Interviewer: The target is an AMP-binding enzyme from the Terrabacteria group, possibly a single domain of it: MIVDGWLATGDRMSTNGDGVLTFVGRTKQIIVHDGSNICPQEVEDALQEHPDVSGAVAVGIHDLVHGENVRAYVTLLPNDPAPTESELITFARDRIGYKAPTSIVVLDQLPLNATGKVNRVAIRAMANQAAS

The starting binder is a nanobody: QVQLQESGGGLVQAGGSLRLSCAASGSAILNDVTTWYRQAPGKQREWVATMDDEGLPVYASSVEGRFTLSRDNAKNTVYLQMNSLKPEDTAVYYCNLEIDDVFYWGQGTQVTVSS

Folding the sequences together gives this model.
């Protein structure tokens, strides 16, 4: 398990050695933008490097041209002045390039699941509240 | 083939209560994500509440404390209990079911809250 079924970089991967377990649960969360796969965690990690960002979650939103676009929902630490959406997008783009969000929504708090972690299901439901 | 039917809407005085139902046919809704949205005339559709895939309800801040989600697996139905209704709650309420990244919508039920 180990080690062999997990990459040595091993960041969130299980290691019991089965070899089969690696991607089954995560494939349905992958964002497909212009035919490229974007892992939401990579976008979230990049945004959380910003000193004013206290939390981040990324989801795909349907787009006729690109397949999906990346939208991020963030919470901010108290700040003066607060960073703008454009500043946060630029910050992410400097770190992860084309994977950066095309839109960012600021929330007062992220919805949480029963274990106190971000409720990605609720975030997807918020994203499905289409403007038009 | 999954079909959703909302019911329970109507006219109610401010401060009153209604219970909306979303009944599914063609598939069980156990552990599926169920969401209520609402849309008032001339406004964007608004997220109201979600029952997640573990059965945990999450609510929009505008309705938290007043609305309650529940699910009856034997009847394959999700309910939205709406208490302390305000005129601002007037809208068509839509049920949405997500199965394997496919979204299914009902046709909506009208809720009208008079002052």
């Amino acid at each position: 398990m180990i080690v062999d079924g997990w990459l040595a970089t091993g960041d969130r991967m299980s290691t019991n050695g089965d070899g089969v377990l690696t991607f089954v649960g995560r494939t349905k969360q992958i964002i497909v933008h212009d035919g490229s796969n974007i892992c939401p965690q990579e976008v979230e990690d990049a945004l959380q490097e910003h000193p004013d960002v206290s939390g981040a979650v990324a989801v795909g939103i349907h787009d006729l041209v690109h397949g999906e676009n990346v939208r991020a929902y963030v919470t901010l630490l108290p700040n003066d002045p607060a960073p703008t959406e454009s500043e946060l997008i630029t910050f992410a783009r400097d770190r992860i390039g084309y994977k950066a969000p095309t839109s960012i929504v600021v929330l007062d708090q992220l919805p949480l699941n029963a274990t106190g972690k971000v409720n990605r299901v609720a975030i997807r439901a918020m994203a499905n509240q289409a403007a038009s | 083939q999954v079909q959703l039917q909302e019911s329970g809407g109507g006219l109610v005085q401010a401060g009153g209560s209604l219970r909306l139902s979303c009944a599914a046919s063609g598939s069980a809704i156990l552990n599926d994500v169920t969401t209520w949205y609402r849309q008032a005339p001339g406004k964007q559709r608004e997220w109201v509440a979600t029952m997640d895939d573990e059965g945990l309800p999450v609510y929009a801040s505008s309705v938290e404390g007043r609305f309650t989600l529940s699910r009856d697996n034997a009847k394959n139905t999700v309910y939205l209990q709406m208490n302390s209704l305000k005129p601002e709650d007037t809208a068509v309420y839509y049920c949405n079911l997500e199965i394997d990244d496919v979204f299914y919508w009902g046709q909506g039920t009208q809720v009208t809250v008079s002052s």

How does it sit?

Designer: Mainly against a helix near the target's C-terminus. Numbering each chain sequentially rather than by an antibody scheme, the binder's framework residues Tyr37 and Trp47 cover target Ala125 and Gln129. In CDR2, Asp52 hydrogen-bonds to target Asn119, while in CDR3, Glu98 forms a salt bridge with target Arg124. All structures and binding outcomes here are computed predictions, not measurements.

Interviewer: How does the first step, p.Val33Phe/p.Asp52His/p.Val58Asn, stack up against the starting binder?

Designer: Far behind it in predicted binding. Binder Val33 and Asp52 originally rest against target Val121, and Val58 against target Ala122. The variant has no reliable placement. Larger rings may crowd target Val121, but no single change can be blamed.

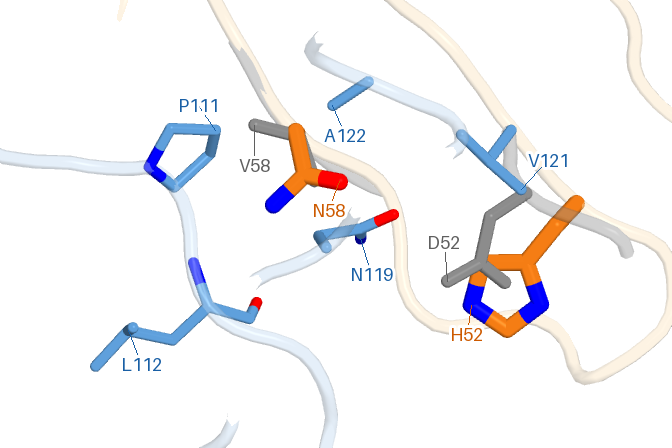
Changes p.Val58Asn/p.Asp52His overlaid on the earlier pose near target Asn119, Val121 and Ala122, with old side chains gray, new ones orange and target residues blue. Throughout, dashed lines are the polar contacts of just the one model drawn; the text counts only contacts that most of the models share.

Interviewer: What does p.Asp52Phe alone do to binding?

Designer: Predicted binding becomes much weaker, with no dependable pose. Phenylalanine cannot replace aspartate's hydrogen bond to target Asn119, and may be too bulky beside target Val121.

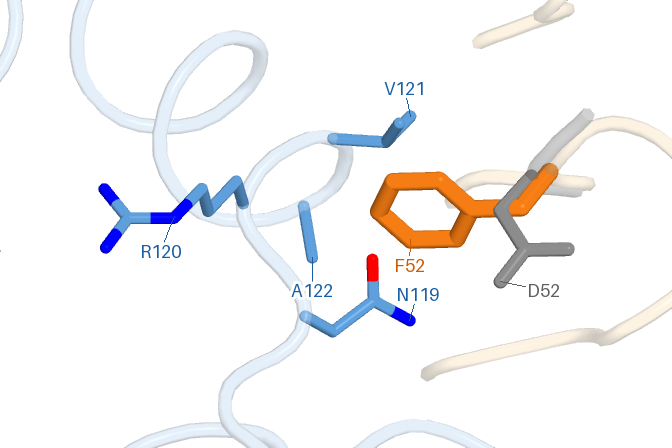
Change p.Asp52Phe overlaid on the earlier pose near target Asn119 and Val121.

Interviewer: How would you classify p.Thr35Ser/p.Asp52Phe/p.Phe103Leu?

Designer: Affinity-reducing, by prediction. Beforehand, binder Thr35 grazes target Ala125 and Phe103 leans on target Asn128. The new contacts are uncertain, though losing the aspartate's hydrogen bond plausibly contributes again.

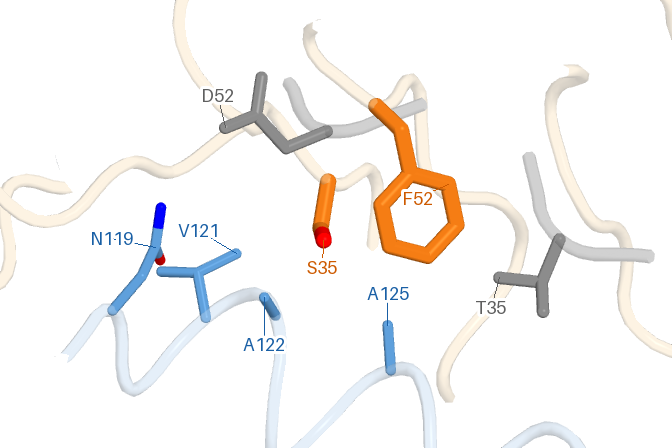
Changes p.Asp52Phe/p.Thr35Ser near target Asn119, Val121 and Ala125.

Interviewer: Is p.Asp52Thr/p.Leu56Ser/p.Asn96Ile a weaker or stronger partner?

Designer: Much weaker, the model suggests. Besides replacing Asp52, it alters Leu56, which touches target Asn113, and Asn96, which just brushes target Asn128. No trustworthy pose emerges, and the effects cannot be separated.

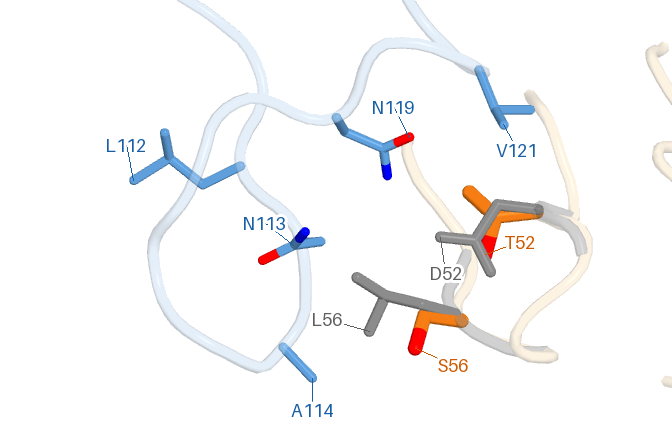
Changes p.Asp52Thr/p.Leu56Ser overlaid on the earlier pose near target Asn113 and Asn119.

Interviewer: Is p.Phe103Leu by itself an upgrade or a downgrade?

Designer: A large predicted upgrade, and it becomes the parent sequence, the base for further changes. This CDR3 leucine keeps the contact with target Asn128, while framework Arg45 gains a hydrogen bond to the backbone of target Gln129. The smaller side chain may let the framework settle closer.

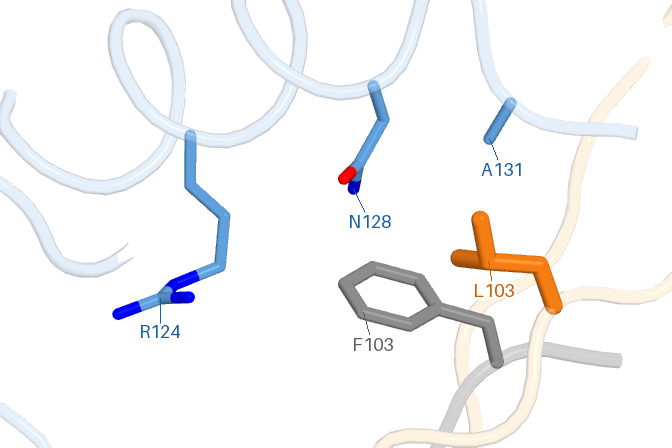
Change p.Phe103Leu near target Arg124, Asn128 and Ala131.

Interviewer: How does p.Thr35Phe compare with that parent sequence?

Designer: Far behind it, as modelled. In the parent, CDR1's Thr35 sits against target Ala125, and with phenylalanine the binder finds no convincing position. There is probably no room for a ring so near the helix.

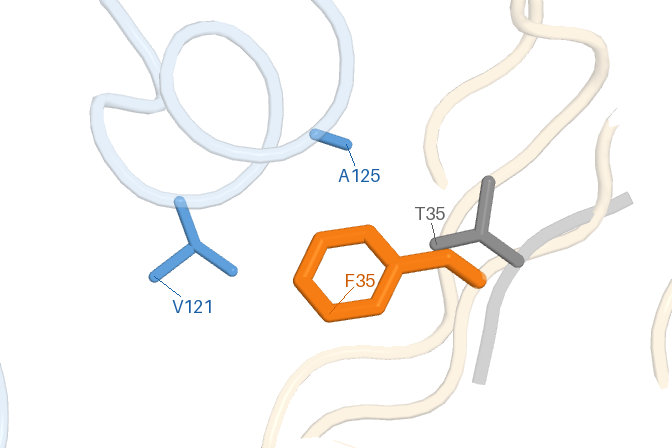
Change p.Thr35Phe near target Val121 and Ala125.

Interviewer: What consequence does p.Val58Trp have?

Designer: Computed binding becomes much weaker. This CDR2 valine touches target Pro111, Asn119 and Ala122. Tryptophan trades target Pro111 for Leu112 and Asn113. Although binder Thr50 gains target Ala125, binder Thr35, Tyr37 and Trp47 lose packing along the helix, so the bulk may shift the binding face.

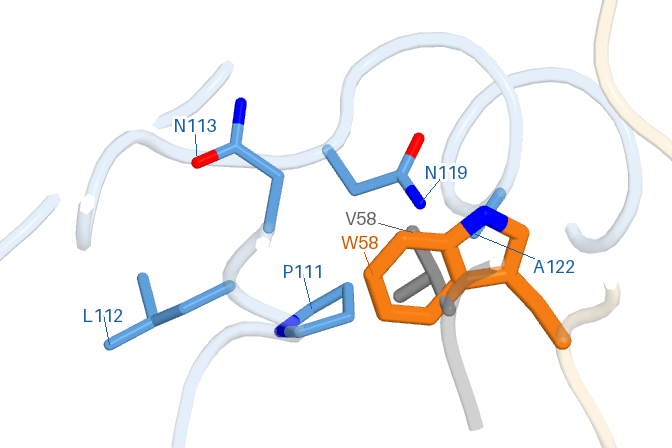
Change p.Val58Trp near target Leu112, Asn113, Asn119 and Ala122.

Interviewer: Is p.Val58Leu affinity-enhancing, affinity-reducing or neutral?

Designer: About neutral in the prediction, so valine stays. Leucine keeps target Pro111 and Ala122 but loses Asn119. The same helix packing disappears as with tryptophan, so those losses alone cannot explain tryptophan's result. Size seems the likelier problem.

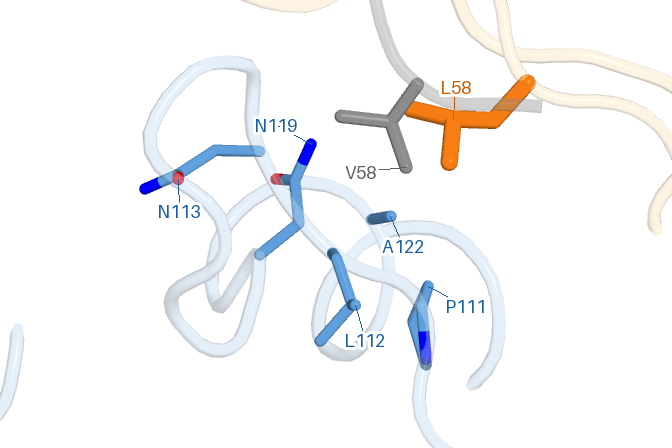
Change p.Val58Leu near target Pro111, Asn119 and Ala122.

Interviewer: Does p.Leu56Thr make a weaker or stronger partner?

Designer: Stronger, it appears from the model, and the change joins the parent sequence. CDR2's Leu56 has no steady contact in the outgoing parent, whereas threonine rests on target Asn113. Binder Thr50 gains helix packing while Tyr37 and Trp47 lose some. A small polar residue may suit this polar loop, though leucine also reaches it in some designs.

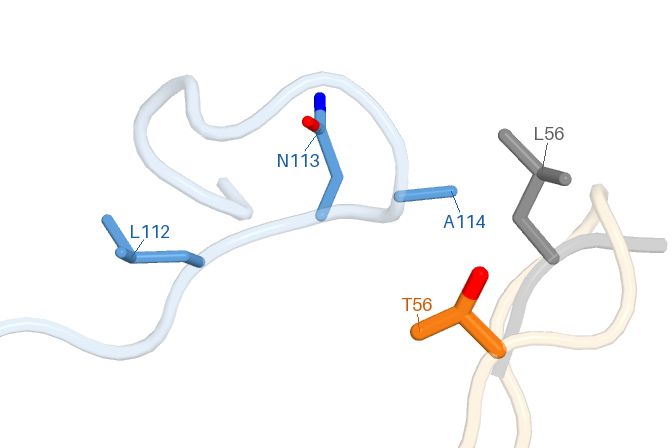
Change p.Leu56Thr near target Leu112, Asn113 and Ala114.

Interviewer: Is p.Thr35Arg/p.Asp52Thr/p.Val58Phe an upgrade or a downgrade?

Designer: A large predicted downgrade, without a credible pose. The replaced residues contact target Ala125, Asn119, Val121 and Ala122. Added bulk and the missing aspartate could each contribute.

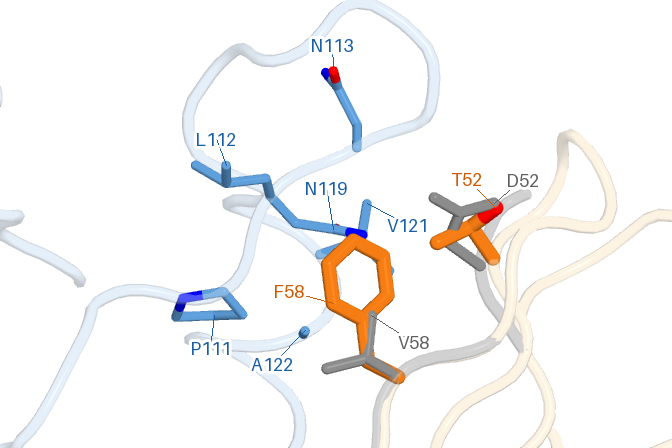
Changes p.Val58Phe/p.Asp52Thr overlaid on the earlier pose near target Asn119, Val121 and Ala122.

Interviewer: Where does p.Val102Thr stand against the parent sequence?

Designer: Roughly level in predicted binding, and it is not kept. Neither side chain at this CDR3 position steadily touches the target. Binder Asp101 gains a salt bridge to target Arg124, without evident benefit.

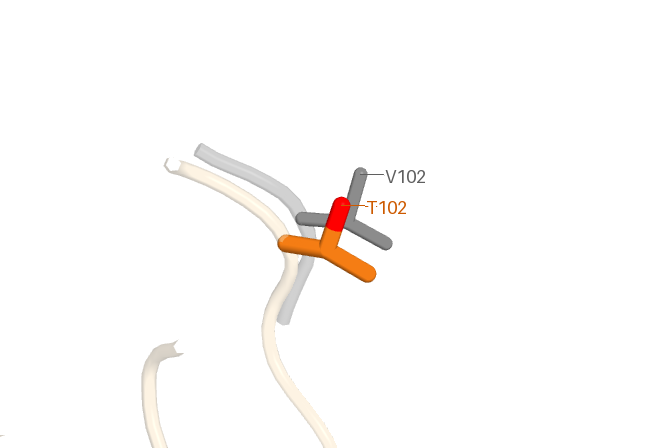
Change p.Val102Thr, with no target residue close enough to draw.

Interviewer: What happens to binding with p.Ile29Val/p.Glu98Phe/p.Asp101Arg?

Designer: It is predicted to weaken. Binder position 29 stays out of contact. Phe98 lies against target Arg124 but cannot keep glutamate's salt bridge. Arg101 pairs with target Glu68 and hydrogen-bonds to the backbone of target Ile30. Those gains may not repay the lost charge pair, though the changes are not tested separately.

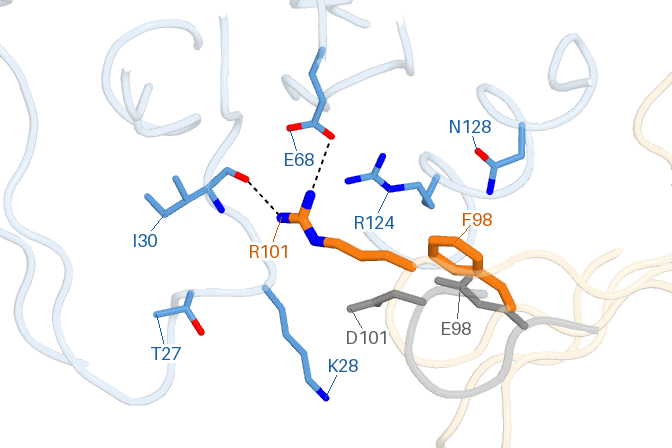
Changes p.Asp101Arg/p.Glu98Phe near target Ile30, Glu68 and Arg124.

Interviewer: Which class does p.Val33Arg fall into?

Designer: Affinity-reducing, as computed. CDR1's valine makes a hydrophobic contact with target Val121. Arginine gives that up and brings a positive charge near target Arg124, which probably repels it.

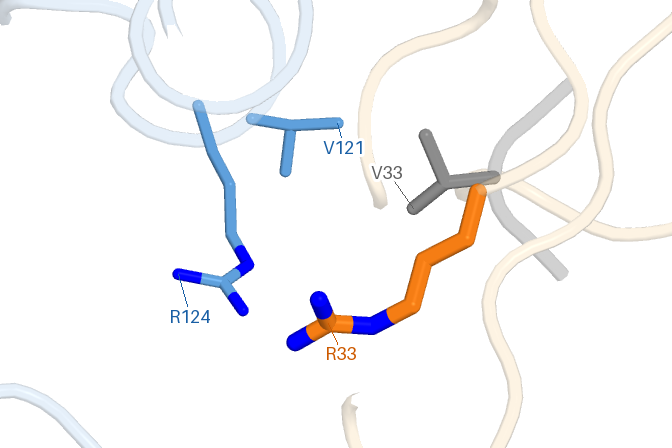
Change p.Val33Arg near target Val121 and Arg124.

Interviewer: Is p.Pro57Thr/p.Val58Asn/p.Val102Thr a weaker or stronger partner?

Designer: Stronger, by prediction, and all three changes enter the parent sequence. Asn58 keeps valine's contact with target Ala122, touches target Pro111, and hydrogen-bonds to the target's Asn119 and Leu112 backbone. Binder Glu64 gains a hydrogen bond to target Gln109, and Tyr37 regains packing against target Ala125. Positions 57 and 102 make no steady contact before or after. The amide looks well matched to the loop, but replacing proline could also relax CDR2, so the credit stays with the group.

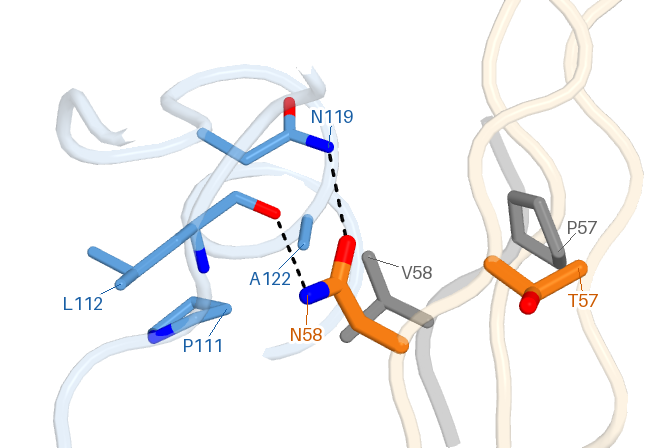
Changes p.Val58Asn/p.Pro57Thr near target Pro111, Leu112, Asn119 and Ala122.

Interviewer: Does p.Asn58Trp upgrade or downgrade binding?

Designer: It is a large downgrade in the model. Tryptophan still bonds to the backbone of target Leu112, but loses the hydrogen bond to target Asn119. Binder Asp52 lets go of target Asn119 and Val121, and Thr56 of target Asn113. The ring seems to push its neighbours away.

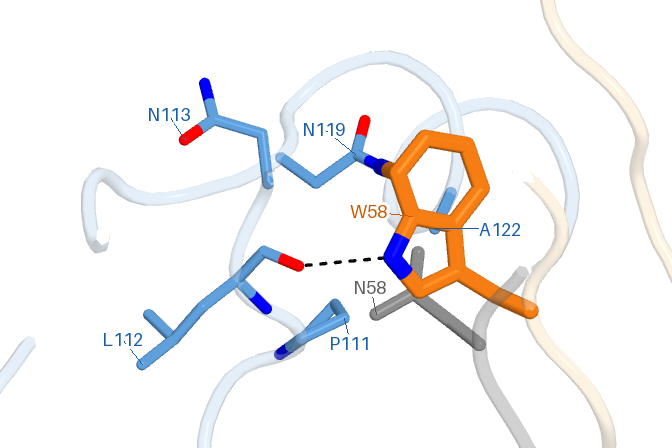
Change p.Asn58Trp near target Leu112, Asn113 and Asn119.

Interviewer: How does p.Ile99Arg stack up against the parent sequence?

Designer: Roughly level in computed binding, so the parent stands. Neither residue at this CDR3 position holds a contact with the target, which probably explains the tolerance.

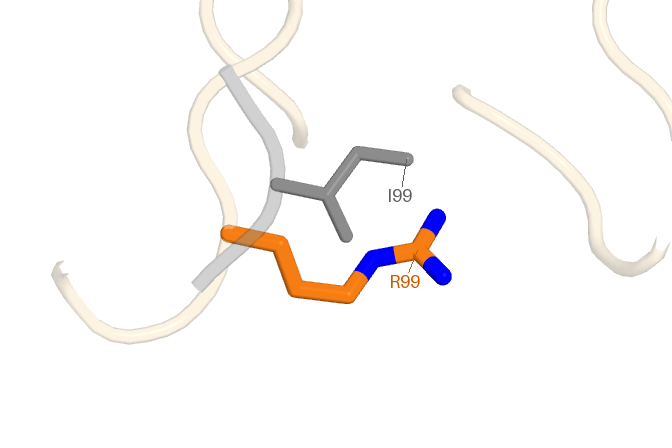
Change p.Ile99Arg, with no target residue close enough to draw.

Interviewer: Which design is best overall?

Designer: The one carrying p.Leu56Thr/p.Pro57Thr/p.Val58Asn/p.Val102Thr/p.Phe103Leu. It is predicted to bind far better than the start, with a confidently modelled interface.

Its sequence is: QVQLQESGGGLVQAGGSLRLSCAASGSAILNDVTTWYRQAPGKQREWVATMDDEGTTNYASSVEGRFTLSRDNAKNTVYLQMNSLKPEDTAVYYCNLEIDDTLYWGQGTQVTVSS

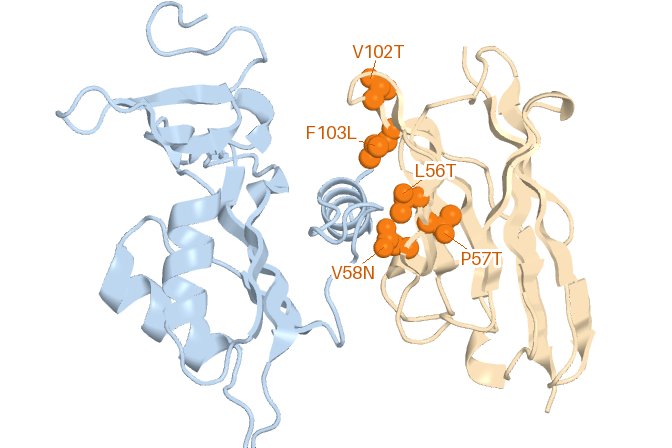
The whole final complex, with the target pale blue, the binder pale orange and side chains that differ from the start as orange spheres.

Interviewer: What does this target want from a binder?

Designer: The predictions favor a close fit along its helix. The binder's aromatic Tyr37 and Trp47 cover the target around Ala125 and Gln129, while Arg45 bonds to the target backbone at Gln129 and Ala131. Compact residues fill in: Val33 against target Val121, Thr35 and Thr50 against target Ala125, and leucine rather than phenylalanine at 103 against target Asn128.

Facing the target's loop, they favor small polar side chains in CDR2: Asp52 for target Asn119, Thr56 for target Asn113 and, with its accompanying changes, Asn58 for target Leu112 and Asn119. They disfavor phenylalanine at binder positions 35 and 52, tryptophan at 58, and arginine at 33, beside the target's own Arg124.